Target, the flagellar assembly protein FliT from Bacillota: MNRLISLYNITEELYDLLQQETDSKEREALIAKVNNLMEERGEQMDLLSPPYSEAEKATAQEVIRLNQLIEQCMLSLFDALKLEMKQMKKQKQSNRKYANPYETIQARDGMFLDRKK

Starting nanobody (VHH): EVQLLESGGGEVQPGGSLRLSCAASGFNALLGPMSWYRQAPGKQREWVSVIFPAGETSYAESVKGRFTISRDNAKNTLYLQMSSLRAEDTAVYYCARLRADRGSDEIDSWGQGTLVTVKP

The site is mostly helical. It takes in the target's N-terminal stretch from Met1 to Glu13, then Leu37 and Glu40, and a helical face from Glu54 to Arg65. In the starting design, the binder's CDR3 lies along the N-terminal stretch and reaches Glu40, CDR1 meets target Tyr8, and CDR2 and the framework cover the face from Glu54 to Arg65. Residues are numbered sequentially along each chain, without an antibody numbering scheme. All structures here are predicted, and every effect on binding is a computed judgment of the interface, with nothing measured.

Round 1 puts proline in place of Arg99 in the binder's CDR3, and predicted affinity falls sharply. Arg99 makes a backbone hydrogen bond with target Asn9, whereas the proline variant cannot be placed reliably on the target. Proline restricts the backbone and may disturb the loop in this design, but there are no dependable new contacts to confirm that. The starting design stays.

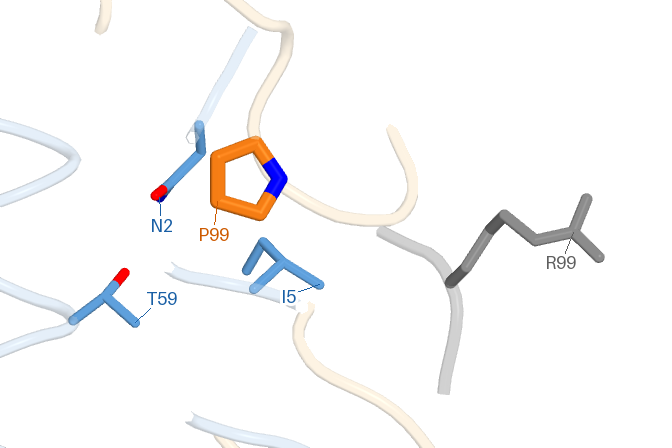
Proline (orange) in place of Arg99 (gray), overlaid on the earlier design's pose, with target Asn2, Ile5 and Thr59 in blue. Only one of the repeated predictions is pictured each time, with dashes for its possible hydrogen bonds; the discussion ignores those that don't recur across predictions.

In round 2, histidine in place of Leu98 in CDR3 is predicted to stabilize the complex. Both side chains rest against target Ile5, and binder Arg102 now also packs against target Glu40. The flat, more polar ring may seat the loop differently, though the unchanged partner leaves the cause uncertain. His98 is carried forward.

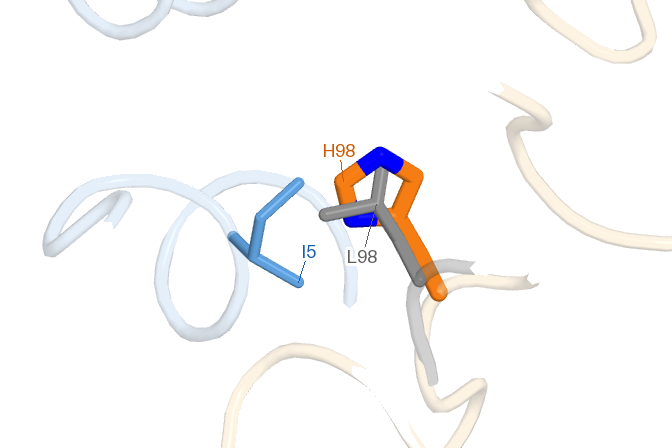
Histidine in place of Leu98, beside target Ile5.

Round 3 tries proline in place of Arg99 with His98 present, and it is expected to hurt badly. Arginine again has its backbone hydrogen bond to target Asn9, and the variant again has no trustworthy bound arrangement. The neighboring histidine is evidently not enough to accommodate proline, and the replacement is dropped.

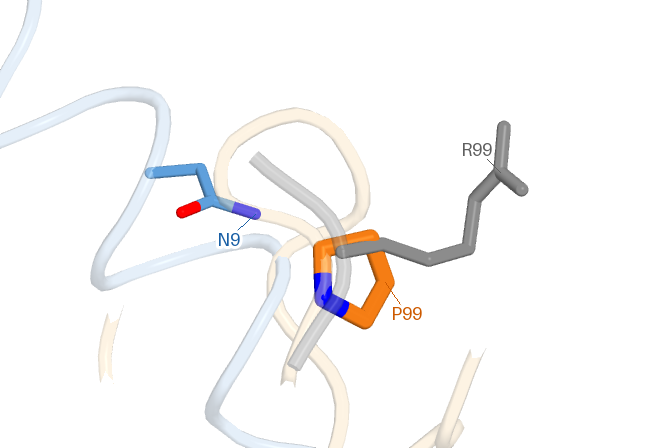
Proline in place of Arg99, overlaid on the earlier design's pose, with target Asn9.

With serine in place of Glu56 in CDR2, round 4 raises predicted affinity. The glutamate lies against target Glu62 and Arg65, forming a salt bridge with the arginine but bringing its negative charge close to Glu62. Serine hydrogen bonds to both, so relief of repulsion plausibly outweighs the lost salt bridge. Binder Asp105 also recovers its contact with target Asn2 and its hydrogen bond to the Ser6 backbone. The best design so far now carries His98 and Ser56.

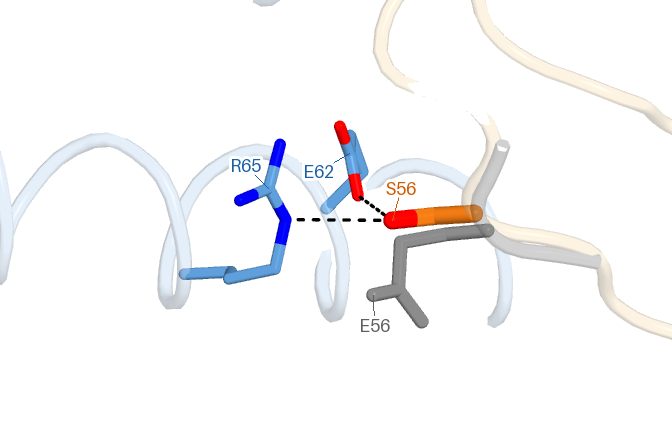
Serine in place of Glu56, with target Glu62 and Arg65.

Leucine in place of Arg102 in CDR3, in round 5, is predicted to destabilize the complex. Arginine stretches across target Ile10, Glu13, Leu37 and Glu40, forms salt bridges with both glutamates, and has a backbone hydrogen bond to Ser6. Leucine touches only target Asn9 and Ile10. It probably lacks the reach and the charge that this acidic patch favors, and Arg102 is kept.

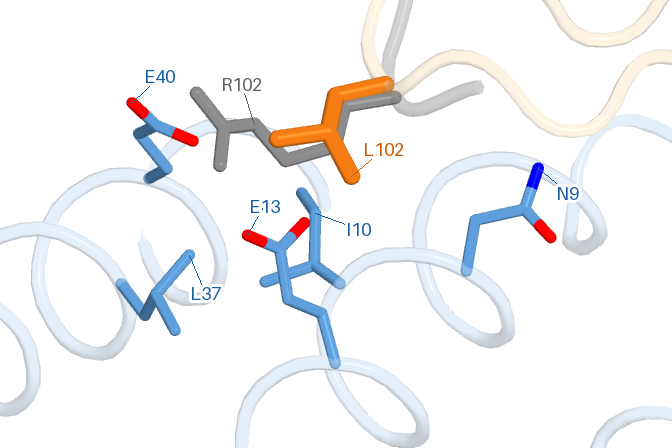
Leucine in place of Arg102, with target Asn9, Ile10, Glu13, Leu37 and Glu40.

Round 6 puts asparagine in place of Ser56, and predicted affinity is about the same. Asparagine keeps the hydrogen bond to target Glu62 and loses the one to Arg65, while nestling against both. The added packing may offset the lost bond, suggesting that either neutral polar side chain suits this spot. Serine remains.

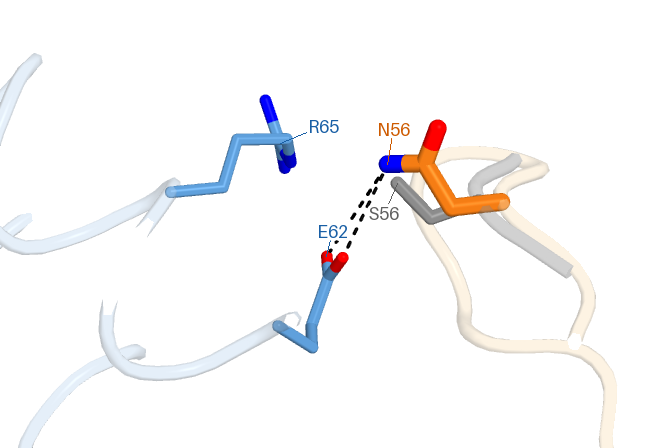
Asparagine in place of Ser56, with target Glu62 and Arg65.

In round 7, tyrosine in place of Asp105 in CDR3 is expected to hurt. Aspartate sits against target Asn2 and Arg3 and hydrogen bonds to the backbone of Ile5 and Ser6, as well as to the Ser6 side chain. This is where a helix begins, and exposed backbone NH groups there generally welcome a small, negatively charged acceptor. Tyrosine covers target Met1, Asn2 and Arg3 but makes none of those bonds, which likely explains why it is set aside.

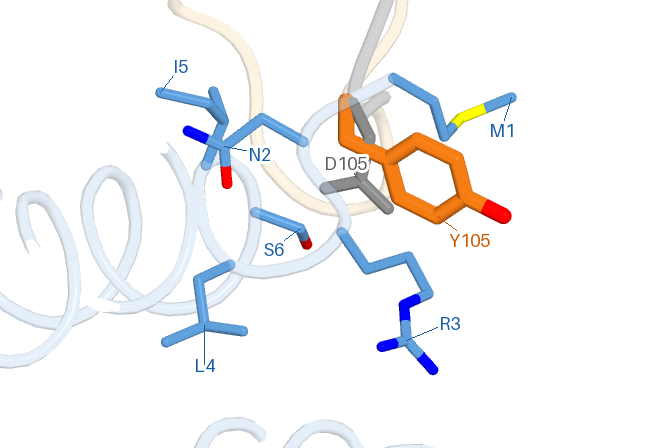
Tyrosine in place of Asp105, with target Met1 through Ser6.

Tryptophan in place of Tyr59 in CDR2 leaves predicted affinity essentially unchanged in round 8. Tyrosine only grazes target Glu54, and tryptophan has no consistent contact with the target. A close approach between binder Glu61 and target Glu54, both negative, disappears without evident benefit. Position 59 seems peripheral, and tyrosine is retained.

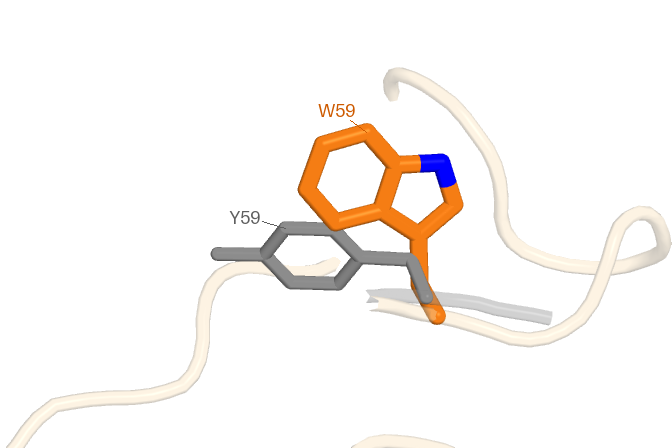
Tryptophan in place of Tyr59, with no target residue near enough to draw.

Round 9 sets arginine in place of Ser56, and predicted affinity is lower. Serine's hydrogen bonds give way to packing against target Glu62 and Arg65, a salt bridge to the former and a positive charge close to the latter. This mirrors glutamate at the same position: either charge appears to attract one member of the target pair while repelling the other. The best design so far keeps serine.

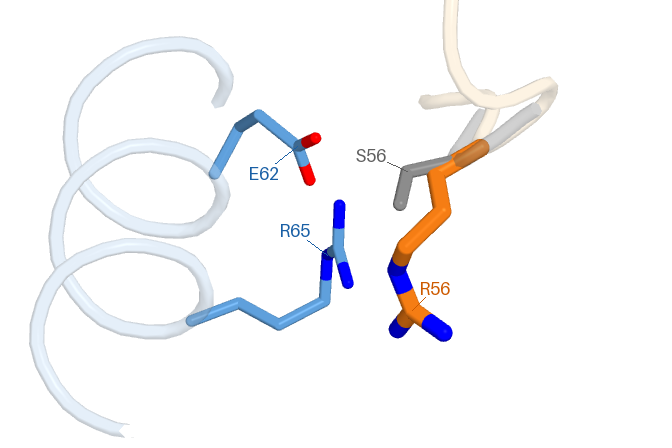
Arginine in place of Ser56, with target Glu62 and Arg65.

Leucine in place of Asp105, in round 10, is predicted to destabilize the complex severely. Leucine contacts target Arg3 and Ser6, but aspartate's hydrogen bonds to Ile5 and Ser6 are gone. Together with the tyrosine result, this suggests that packing cannot substitute for polar bonds at the start of the helix. The contacts do not settle why leucine costs more. Asp105 stays.

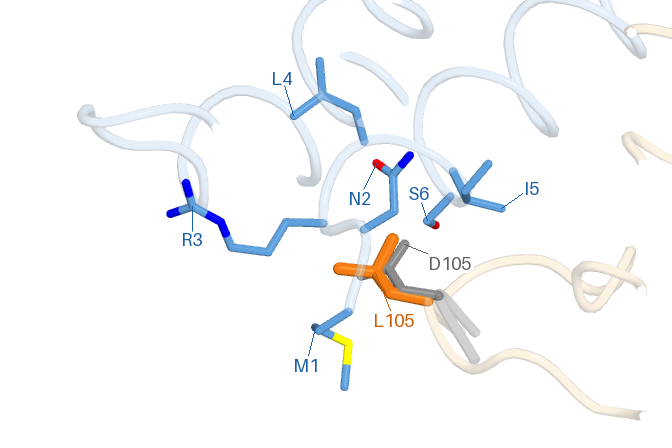
Leucine in place of Asp105, with target Met1 through Ser6.

In round 11, with tyrosine in place of Pro33 in CDR1, predicted affinity falls. Both residues lean on target Tyr8, so the larger ring gains no new partner. The contacts do not explain the loss, although crowding or a less rigid loop could. The replacement is not kept.

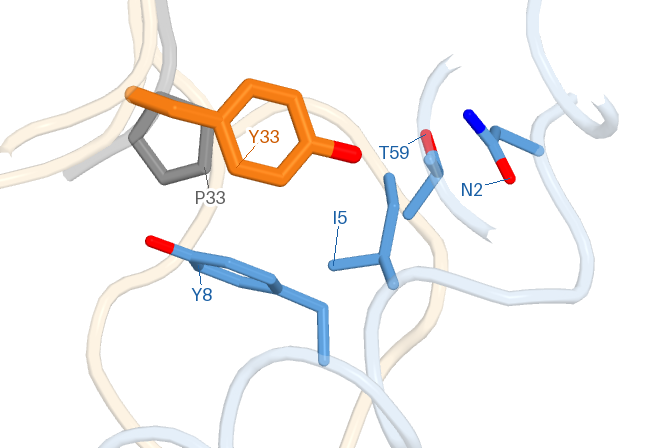
Tyrosine in place of Pro33, with target Asn2, Ile5, Tyr8 and Thr59.

Round 12 puts proline in place of Arg99 with both Ser56 and His98 present, and it is expected to help. Proline preserves the backbone hydrogen bond to target Asn9 and adds packing against Ile5. Elsewhere, binder Pro53 comes to rest on target Tyr8, while binder Arg102 stops packing against target Glu13 but keeps that salt bridge.

The only sequence difference from the round 3 variant is serine at position 56, in another loop. One interpretation is that a better matched CDR2 holds the binder in position, allowing a stiffer CDR3 to pay off. A replacement's predicted effect can thus reverse with its background. Pro99 joins the best design so far.

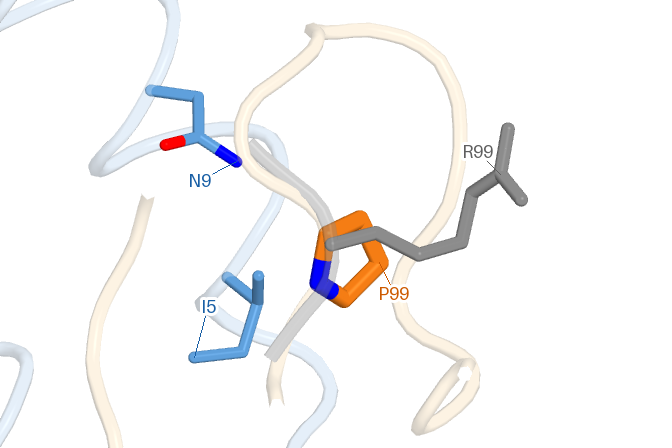
Proline in place of Arg99, with target Ile5 and Asn9.

Proline in place of Arg102 lowers predicted affinity in round 13. Arginine lies along target Ile10 and Glu40 and pairs its charge with Glu13 and Glu40, whereas proline reaches only Asn9 and Ile10. An added hydrogen bond from binder Asp105 to target Ser6 does not compensate. As with leucine, the missing salt bridges are the likely cause, and arginine is retained.

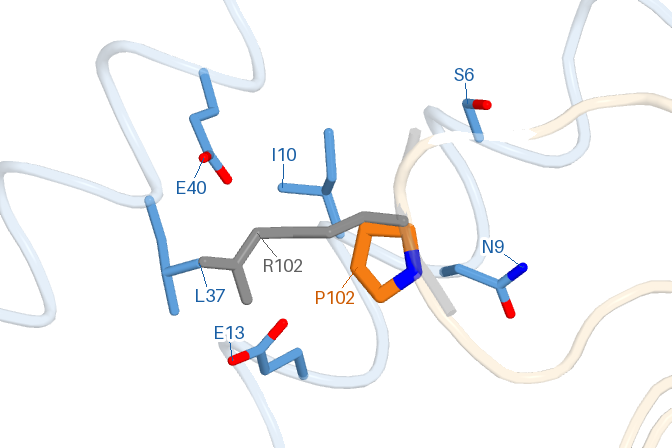
Proline in place of Arg102, with target Ser6, Asn9, Ile10, Glu13, Leu37 and Glu40.

In round 14, glutamine in place of Phe52 in CDR2 is expected to hurt greatly. The phenyl ring fits against target Tyr8, Thr59 and Glu62, spanning two helical parts of the site. With glutamine, no reliable binding geometry emerges. A flexible polar side chain probably cannot replace that broad nonpolar surface, and Phe52 stays.

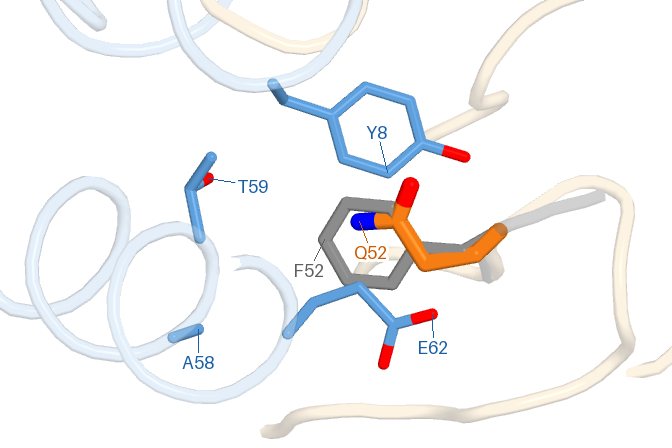
Glutamine in place of Phe52, overlaid on the earlier design's pose, with target Tyr8, Ala58, Thr59 and Glu62.

Round 15 tries asparagine in place of Phe52, and predicted affinity is far lower. The binder's placement is again too uncertain to show what takes over from the ring at target Tyr8, Thr59 and Glu62. Both amides fare poorly, which points to a need for hydrophobic bulk without establishing that it must be aromatic. The best design so far is unchanged.

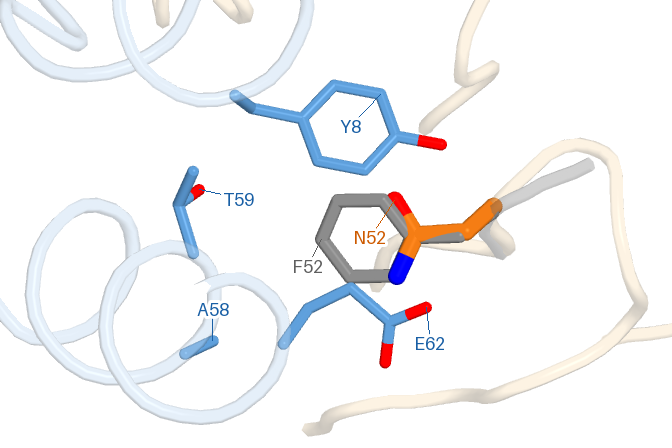
Asparagine in place of Phe52, overlaid on the earlier design's pose, with target Tyr8, Ala58, Thr59 and Glu62.

Threonine in place of Ser58 in CDR2, in round 16, is predicted to destabilize the complex. Either residue sits against target Ala58, while in CDR3 a backbone hydrogen bond to target Ser6 shifts from binder Gly103 to Arg102. The extra methyl group may nudge the binder at a close fit, though the local contact gives no clear explanation. Serine is kept.

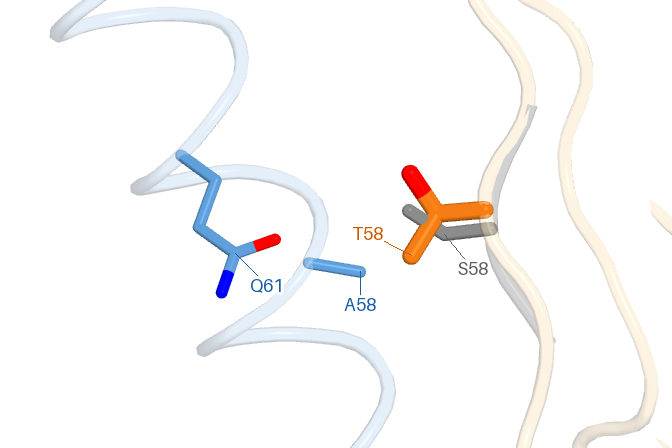
Threonine in place of Ser58, with target Ala58 and Gln61.

The best design overall carries serine in place of Glu56, histidine in place of Leu98 and proline in place of Arg99. Its predicted affinity is far higher than that of the starting design, and its interface is modelled with confidence.

Final nanobody: EVQLLESGGGEVQPGGSLRLSCAASGFNALLGPMSWYRQAPGKQREWVSVIFPAGSTSYAESVKGRFTISRDNAKNTLYLQMSSLRAEDTAVYYCARHPADRGSDEIDSWGQGTLVTVKP

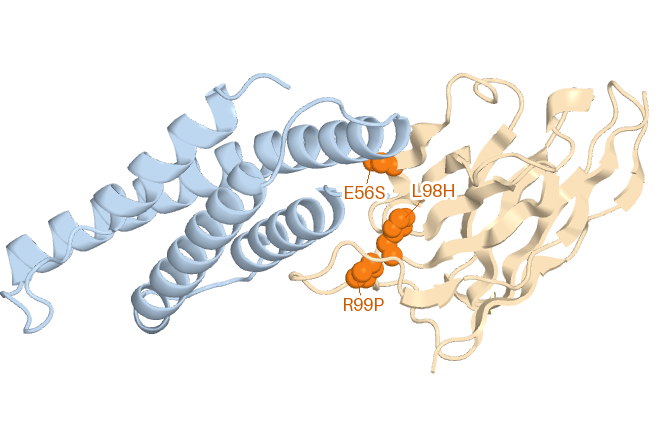
The whole final complex, with the target in pale blue, the binder in pale orange and the side chains that differ from the start as orange spheres.

Against this target, the predictions favor a nonpolar center flanked by well matched polar groups. At the center, binder Phe52 supplies a large hydrophobic side chain against target Tyr8, Thr59 and Glu62, with binder Pro33 and Pro53 also meeting Tyr8. Binder His98 and Pro99 cover target Ile5, although that proline is favored only once Ser56 is present. Framework Trp47 lies on target Glu54, Ala55 and Ala58, but its contribution is untested.

Around that center, the predictions favor a small acidic residue at binder position 105 to hydrogen bond with the start of the target's first helix, and a long basic one at 102 to reach target Glu13 and Glu40. Position 56 does best with a neutral hydrogen bonding side chain, serine or asparagine, facing target Glu62 and Arg65. In the binder, they argue against a charge of either sign at 56, polar amides at 52, nonpolar side chains at 102, trading hydrogen bonds for packing at 105, and added bulk at 33 or 58.